The target was a bacterial type II toxin-antitoxin system HicA family toxin, with this sequence: MKLPVVSSADVERVLKKTGFKYAPKRERGSHKAFYKEESGKKRLVIVPERKSIPKGTLMAILEQAGLSREEFIEILKR

The starting binder was a nanobody of 121 residues: QVQLVESGGGLVQAGGSLRLSCAASGFTISSSIMHWYRQAPGKEREWVAAIISRDGDTHYADSVKGRFTISRDNAKNTVYLQMNSLKPEDTAVYYCNVQPLYSGRNGNNYWGQGTQVTVSS

The two are predicted to dock like this:
């Protein structure tokens, strides 16, 4: 199954639907940090602000988020 | 070809310190997000710390905050993890990981082979 071309807004929507919360910080770059906490362990995902996220960056985001390619696409459609 | 090589692990007593290094080749860390993860035997890999190499912004898991410091030296293309006040629960294989920020079509999520940290009580 091929990864779609997505924006940072698309990725953020999927992250929020899977329980990640935006962690506002004093930021100097074009990125946002998202955290998800389960059983006292924290998971971090950094999303660059882009209209089109490079596929390598998207794959890294999915791994950090604990999402398969198929799960991402399914949630994106909701 | 991208490579990440971790070093600096070892055996240390509780309360001690270690400094891990991650030497990167095949890309310039200044355009990437660099992570440390760890995995204890029989457990899932867990995120520890991250640094956005360009501006130095850092993030930490709650279990290591105040004890661990992630840093980088862009000139040496190397990321570090200073681990202080070590506890037996910090025992794990520590992995360096690069998240490409601006990589092109073939940008990939890369991992090192890991370095063992063992903290005895």
């Amino acid at each position: 199954m091929k990864l779609p071309v997505v924006s940072s807004a698309d990725v953020e929507r999927v992250l929020k639907k899977t329980g990640f919360k935006y962690a506002p910080k004093r930021e100097r770059g074009s990125h946002k940090a998202f955290y998800k906490e389960e059983s006292g362990k924290k998971r971090l995902v950094i999303v660059p602000e882009r209209k089109s996220i490079p596929k390598g960056t998207l794959m890294a985001i999915l791994e950090q988020a604990g999402l398969s390619r198929e799960e991402f696409i399914e949630i994106l459609k909701r | 070809q991208v490579q990440l090589v971790e070093s600096g692990g070892g055996l240390v007593q509780a309360g001690g310190s270690l400094r891990l290094s991650c030497a990167a080749s095949g890309f310039t860390i200044s355009s990437s997000i660099m992570h440390w993860y760890r995995q204890a035997p029989g457990k899932e890999r867990e995120w520890v710390a991250a640094i956005i190499s360009r501006d130095g912004d850092t993030h930490y898991a709650d279990s290591v905050k105040g004890r661990f410091t992630i840093s980088r030296d862009n000139a040496k293309n190397t990321v570090y993890l200073q681990m202080n006040s070590l506890k037996p629960e910090d025992t794990a294989v520590y992995y360096c990981n690069v998240q490409p920020l601006y990589s092109g079509r073939n940008g990939n999520n890369y991992w090192g082979q890991g370095t063992q940290v063992t903290v005895s009580s």

The site spanned the target's strands around Tyr35, Leu44 and Ile46, the helical surface from Lys55 to Gln64, and nearby loops. Residues are numbered sequentially along each chain, without an antibody numbering scheme. Every structure and every effect on binding described here came from a computational prediction, and none was measured.

In the starting complex, the binder's framework Trp47 lay against target Tyr35, Lys42 and Leu44, while its Glu46 and Asp62 paired with target Lys41 and Lys42. CDR1 touched Ile46 and Gln64, CDR2 reached the region from Lys25 to Tyr35, and CDR3 ran from Ile46 and Pro48 onto the helix.

## Mutant 1: CDR2

Changing binder Ile52 to Thr and Asp55 to Glu lowered predicted affinity. Ile52 had packed against target His31, while Asp55 had rested on Arg28 and hydrogen-bonded to the Gly29 backbone. The mutant had no reliable pose. Threonine offers less nonpolar surface and glutamate carries its charge farther out, so either could have upset the fit.

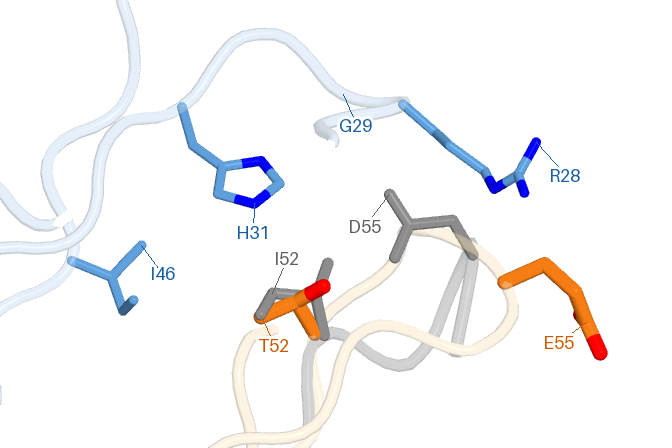
Ile52 to Thr and Asp55 to Glu, overlaid on the earlier pose near Arg28, Gly29 and His31, with old side chains gray, new ones orange and target residues blue. The close-ups each come from a single predicted structure, whose polar contacts are dashed; only those that persist from model to model count as bonds in the text.

## Mutant 2: CDR1 and CDR3

With Ile33 changed to Val and Gly107 to Arg, predicted affinity rose, and this mutant became the current lead. The smaller valine still packed on target Ile46. Arg107 only grazed Gly56, as the glycine had, along with Met59. Binder Thr58 and His59 lost touch with target Lys25. These contacts did not explain the gain.

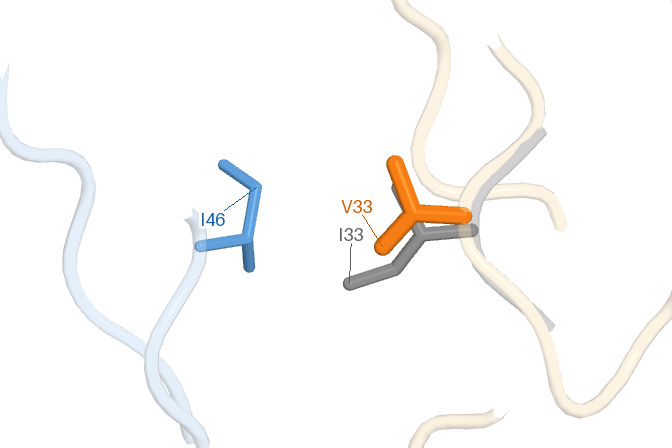
Ile33 to Val beside target Ile46.

## Mutant 3: CDR3

Gln99 to Arg, Tyr102 to His and Gly104 to Ser together brought a steep fall in predicted affinity. No dependable pose emerged. Binder Gln99 had hydrogen-bonded to the target's Ile46 backbone and Gln64 while packing on Ala60, whereas the other two residues had been peripheral. A long, charged arginine may have fitted poorly where the neutral amide had been.

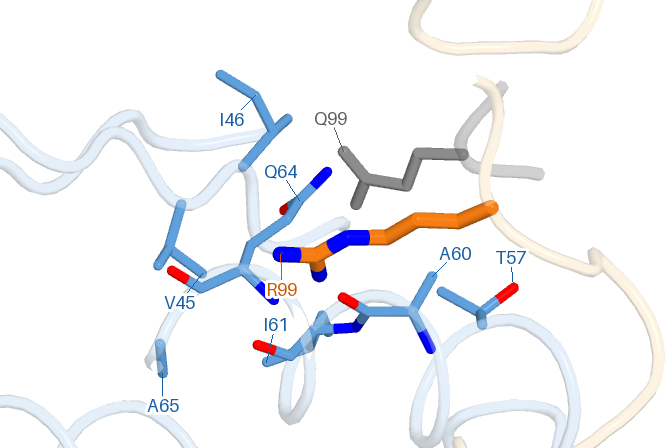
Gln99 to Arg, overlaid on the earlier pose among target Ile46, Ala60 and Gln64.

## Mutant 4: CDR3

The next mutant changed Leu101 to Arg, Arg105 to Leu and Asn106 to Ser. Predicted affinity dropped sharply, and its placement was uncertain. Binder Leu101 had packed on target Ile46 and Pro48, its backbone bonded to Thr57, while Arg105 and Asn106 had made little or no contact. Putting a charge against that nonpolar patch was a plausible cause.

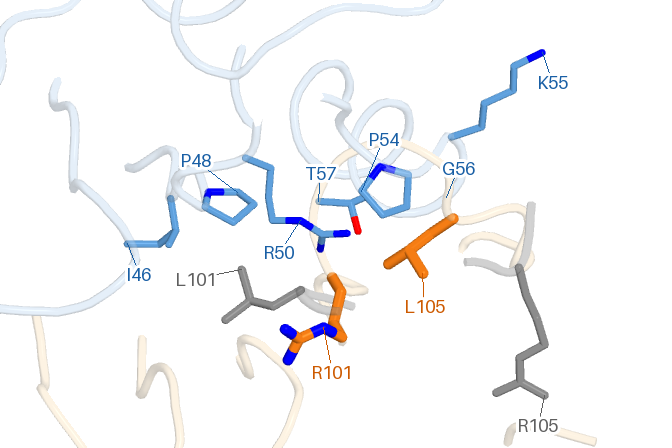
Leu101 to Arg and Arg105 to Leu, overlaid on the earlier pose near target Ile46, Pro48 and Thr57.

## Mutant 5: CDR2 and CDR3

Predicted affinity fell far below the current lead's when Asp57 became Phe, Pro100 became Thr and Tyr102 became Asp. The complex could not be modelled with confidence. Binder Asp57 and Tyr102 had only skimmed the target, but the Pro100 backbone had hydrogen-bonded to target Thr57. Proline restricts backbone rotation, so its removal may have loosened CDR3.

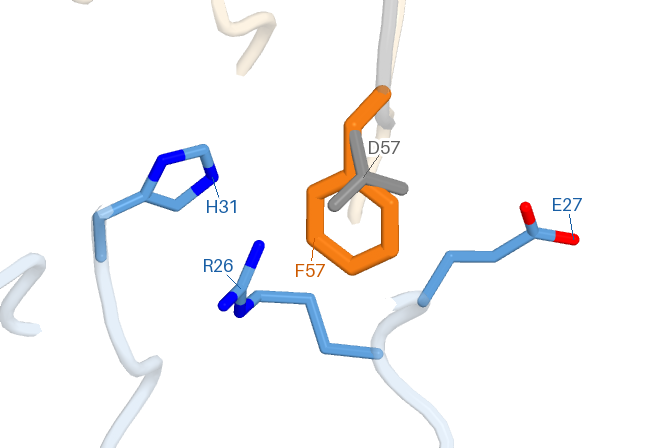
Asp57 to Phe, overlaid on the earlier pose near target Arg26, Glu27 and His31.

## Mutant 6: CDR3

Replacing Leu101 with Gln and Asn106 with Ser caused a large fall in predicted affinity. Again no pose was trustworthy. Glutamine is near leucine in size but polar, which suggested that target Ile46 and Pro48 favored a hydrocarbon neighbor. Binder Asn106 had merely brushed Gly56, though its substitution accompanied both changes at 101 and could not be cleared.

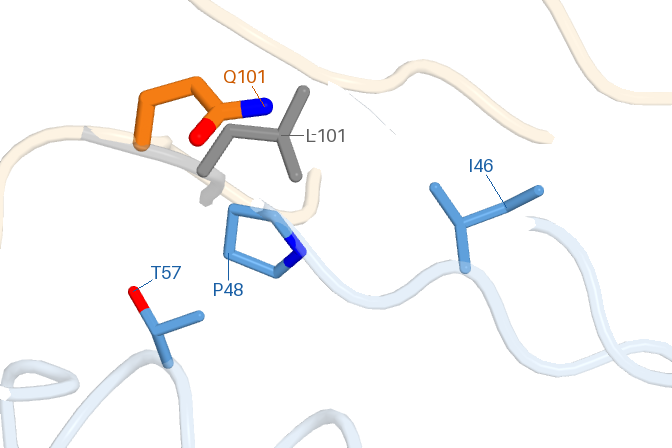
Leu101 to Gln with target Ile46, Pro48 and Thr57.

## Mutant 7: CDR3

Pro100 to Arg was combined with Tyr102 to Asp, and predicted affinity fell steeply. The model settled on no convincing pose. The binder had given up the proline whose backbone met target Thr57, and a tyrosine loosely touching Ser30, His31, Arg50 and Thr57. As in mutant 5, both positions changed together, so their effects were inseparable.

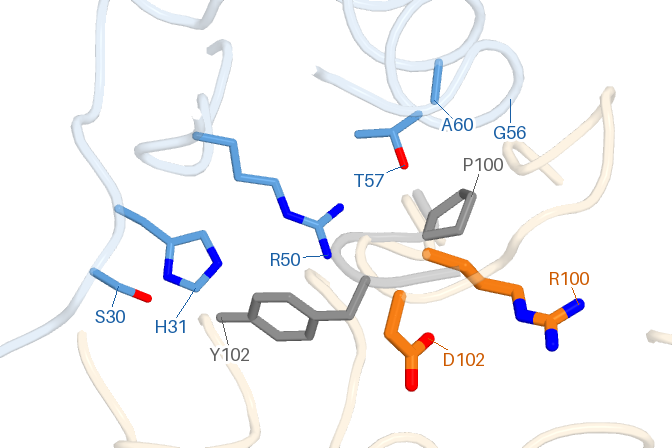
Pro100 to Arg and Tyr102 to Asp near target His31, Arg50, Thr57 and Ala60.

## Mutant 8: CDR3

Tyr102 to Asp, this time with Asn106 to Glu, raised predicted affinity and gave a new current lead. Both binder positions had previously been at the fringe of the interface. Now Asp102 formed a salt bridge with target Arg50 and a backbone hydrogen bond to Thr57, while Glu106 packed on Lys55 and paired with Arg69. Between them, binder Ser103 gained backbone-to-backbone hydrogen bonds with Gly56 and Thr57.

The acids appeared to fasten the loop to basic residues flanking the start of the helix, though their individual shares were unknown. Since Asp102 was accommodated here, the loss of Pro100 became the likelier explanation for mutants 5 and 7.

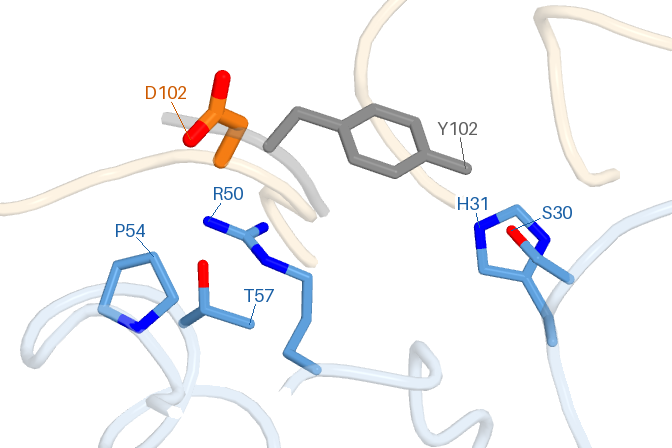
Tyr102 to Asp with target Arg50, Pro54 and Thr57.

## Mutant 9: CDR2 and CDR3

Changing Ser53 to Ala and Pro100 to Arg greatly reduced predicted affinity. No credible pose remained. Binder Ser53 had made no lasting contact, whereas Pro100 had packed on target Ala60 besides bonding to Thr57. This pointed again to the compact, rigid proline.

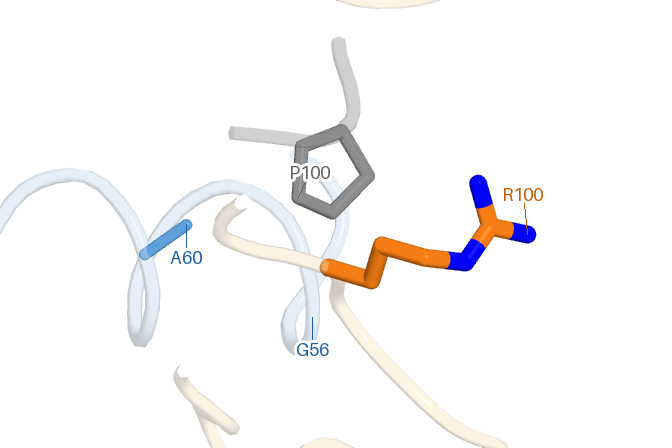
Pro100 to Arg, overlaid on the earlier pose near target Gly56 and Ala60.

## Mutant 10: CDR3

Three substitutions, Ser103 to Pro, Gly104 to Leu and Asn109 to Asp, sent predicted affinity sharply down. The binder adopted a different pose. Position 103 traded its hydrogen bonds with target Gly56 and Thr57 for packing on Gly66, Leu104 made no stable contact, and position 109 left Ala60 and Glu63 to pair with Lys41. Proline lacks a backbone NH to donate, and Asp109 would have faced the like charge of Glu63. Either might have disfavored the old arrangement.

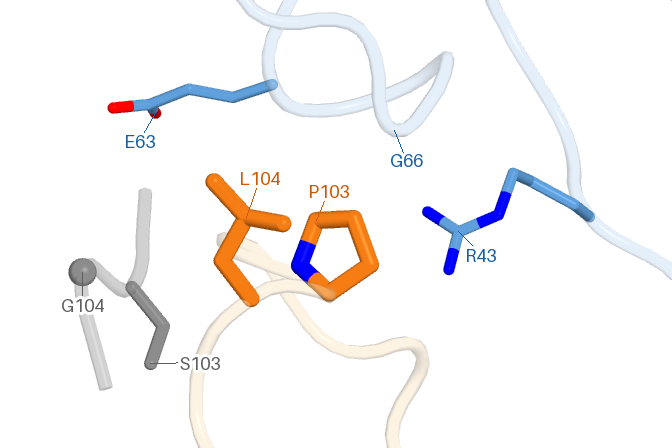
Ser103 to Pro and Gly104 to Leu, with the old binder overlaid on the new pose, near target Arg43, Glu63 and Gly66.

## Mutant 11: CDR3

Predicted affinity held about level when Gly104 became Asp and Asn108 became Gly. Both binder positions touched the target only lightly, before and after. Binder His35 gained a hydrogen bond to target Gln64, while Glu106 lost Lys55 and Arg69, and Ser103 its packing on Gly56. The changes may have offset one another, or the Arg69 bridge may have contributed little. The current lead was retained.

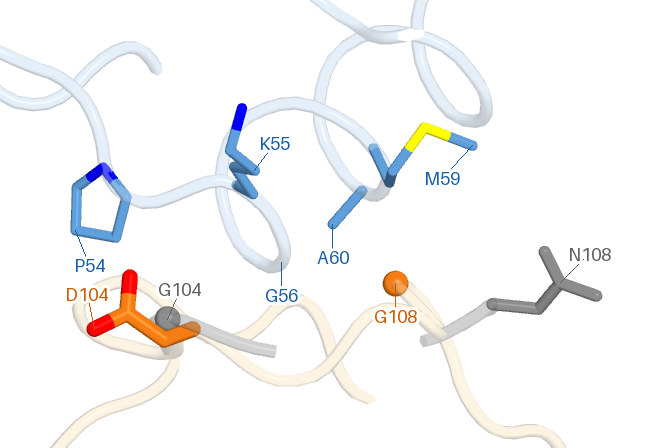
Gly104 to Asp and Asn108 to Gly along target Pro54, Lys55, Gly56, Met59 and Ala60.

## Mutant 12: CDR3

Gln99 to Ile with Leu101 to Asp produced a severe fall in predicted affinity. The pose was unresolved. Isoleucine could not reproduce the glutamine's side-chain hydrogen bonding near the target's Ile46 backbone, and aspartate placed a charge where leucine had covered Pro48. Each position had received roughly the opposite chemistry to its original.

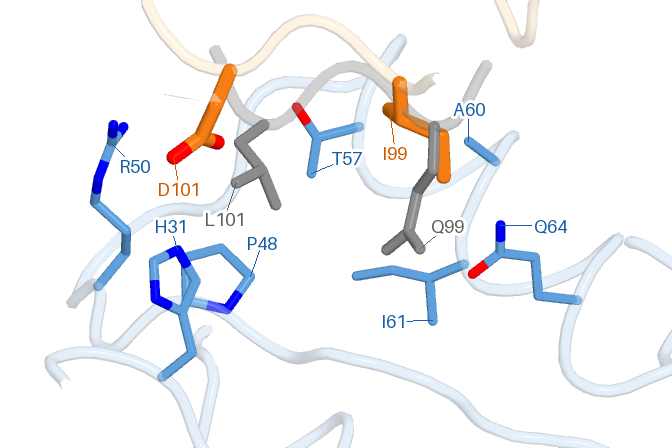
Gln99 to Ile and Leu101 to Asp near target Pro48, Thr57 and Gln64.

## Mutant 13: CDR2 and CDR3

This mutant carried Asp55 to Ser, Gln99 to Ile and Leu101 to His. Its predicted affinity was much lower, and it could not be placed reliably. Binder Asp55 had by now only grazed target Arg28, so the likelier causes were the missing amide at 99 and a polar ring replacing the leucine beside Pro48.

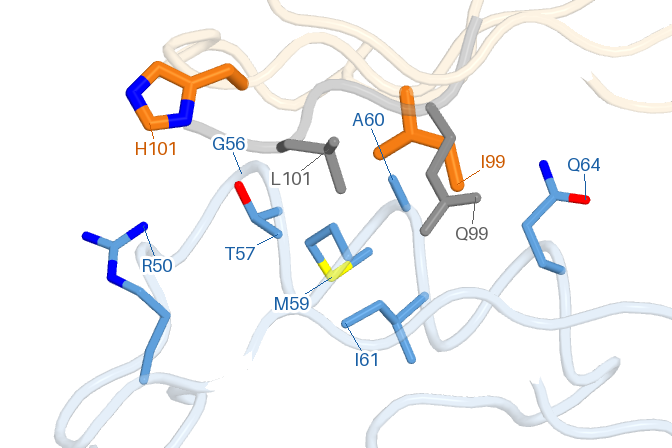
Gln99 to Ile and Leu101 to His, overlaid on the earlier pose near target Arg50, Thr57, Ala60 and Gln64.

## Mutant 14: CDR2

A large fall in predicted affinity followed Ala50 to Pro and Asp55 to Tyr. No firm pose was found. The original residues had made only glancing contact with target Leu44 and Arg28, respectively, so lost contacts explained little. Proline may have distorted the binder strand leading into CDR2, or tyrosine may have been too bulky.

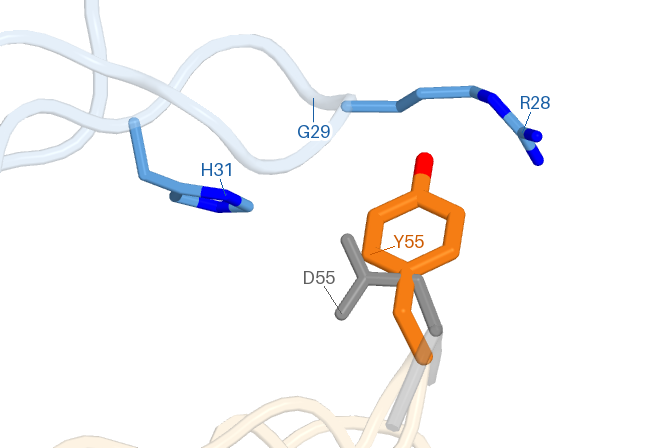
Asp55 to Tyr, overlaid on the earlier pose near target Arg28, Gly29 and His31.

## Mutant 15: CDR3

When Leu101 became Thr and Asp102 became Lys, predicted affinity plunged. Thr101 made a backbone hydrogen bond to target Arg50 but gave up Pro48 and Thr57. Lys102 lost the salt bridge and found no steady partner, consistent with repulsion from Arg50. Binder His35, Tyr37 and Asn97 also lost contacts with target Gln64, so the disruption extended beyond the substituted pair.

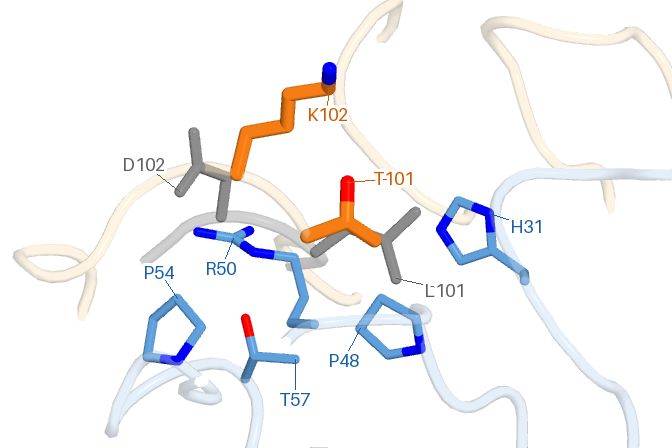
Leu101 to Thr and Asp102 to Lys near target Pro48, Arg50 and Thr57.

## Mutant 16: CDR3

Substituting Asn for Pro100 and Asp for Glu106 cut predicted affinity heavily. Asn100 kept the backbone hydrogen bond to target Thr57 but not the packing on Ala60. Asp106, perhaps too short, reached neither Lys55 nor Arg69. Binder Ser103 came away from Gly56, and His35 from Gln64. Mutant 11 had lost the same Glu106 contacts with little effect, which cast more suspicion on removing the proline.

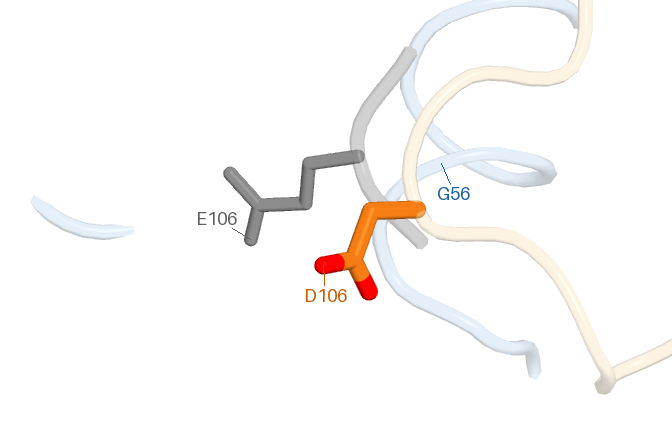
Glu106 to Asp near target Gly56, with the old binder overlaid on the new pose.

## Mutant 17: CDR3

Asn97 to Gln and Asp102 to Phe lowered predicted affinity. Gln97 preserved the hydrogen bond to target Gln64. Phe102 packed on Arg50 but lost both the salt bridge and the backbone bond to Thr57. Binder Gln99 gained packing on Ile46, while Arg105 lost a backbone bond to Gly56. An aromatic ring seemed a poorer partner for Arg50 than a carboxylate.

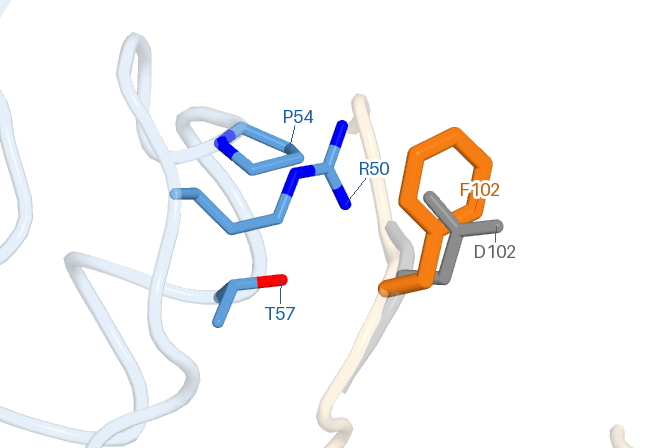
Asp102 to Phe with target Arg50, Pro54 and Thr57.

## Mutant 18: CDR2 and CDR3

With Asp57 changed to Glu, Asn97 to Gly and Tyr110 to Arg, predicted affinity rose, making this the current lead. Binder Asp57 had sat against the like charge of target Glu27, whereas the longer glutamate formed a salt bridge with Lys25 and a hydrogen bond to His31. Tyr110 had lacked a stable contact, but Arg110 packed on Ala60 and paired with Glu63. Binder Glu106 also gained packing on Met59.

Gly97 gave up the hydrogen bond to target Gln64, and binder Arg105 lost its backbone bond to Gly56. The new charge pairs plausibly outweighed these losses, although no substitution was tested alone.

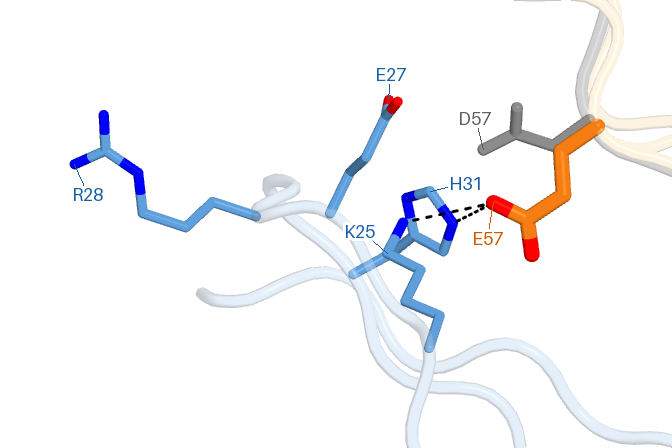
Asp57 to Glu among target Lys25, Glu27, Arg28 and His31.

## The resulting design

Mutant 18 was the best design overall, with a confidently modelled interface and predicted affinity far above the start. It carried Ile33 to Val, Asp57 to Glu, Asn97 to Gly, Tyr102 to Asp, Asn106 to Glu, Gly107 to Arg and Tyr110 to Arg.

Its sequence was: QVQLVESGGGLVQAGGSLRLSCAASGFTISSSVMHWYRQAPGKEREWVAAIISRDGETHYADSVKGRFTISRDNAKNTVYLQMNSLKPEDTAVYYCGVQPLDSGRERNNRWGQGTQVTVSS

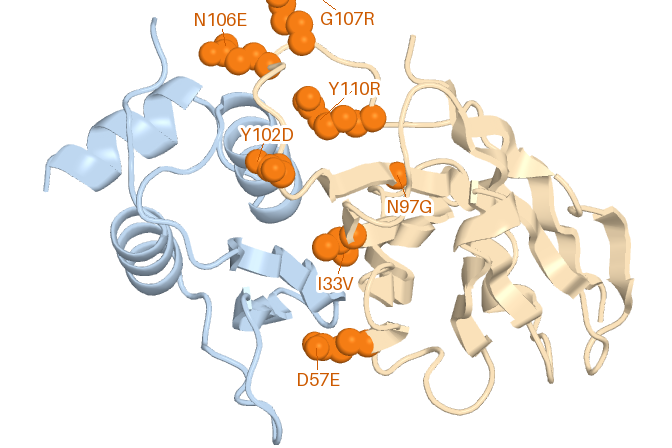
The whole final complex, with the target pale blue, the binder pale orange and side chains that differ from the start as orange spheres.

## What the target favored

The predictions favored an intact CDR3 core: the amide of Gln99 by the target's Ile46 backbone, rigid Pro100 against Ala60, nonpolar Leu101 on Pro48, and a backbone at Ser103 free to bond with Gly56 and Thr57. Every mutant altering one of these fell sharply in predicted affinity, though always with other substitutions present.

On the target's strands, binder Val33, Ile52, Trp47 and His59 covered His31, Tyr35, Leu44 and Ile46, while Tyr37 and Trp111 met Gln64 and Glu63 on the helix. Most of these positions were never varied. Around this core, the predictions favored complementary charges with suitable reach: Asp102 for target Arg50, Glu57 for Lys25, Arg110 for Glu63 and, less certainly, Glu106 for Arg69.

They argued against polar or charged residues at binder position 101, replacing Gln99 or Pro100, a positive charge facing Arg50, and, more tentatively, new prolines at 50 or 103.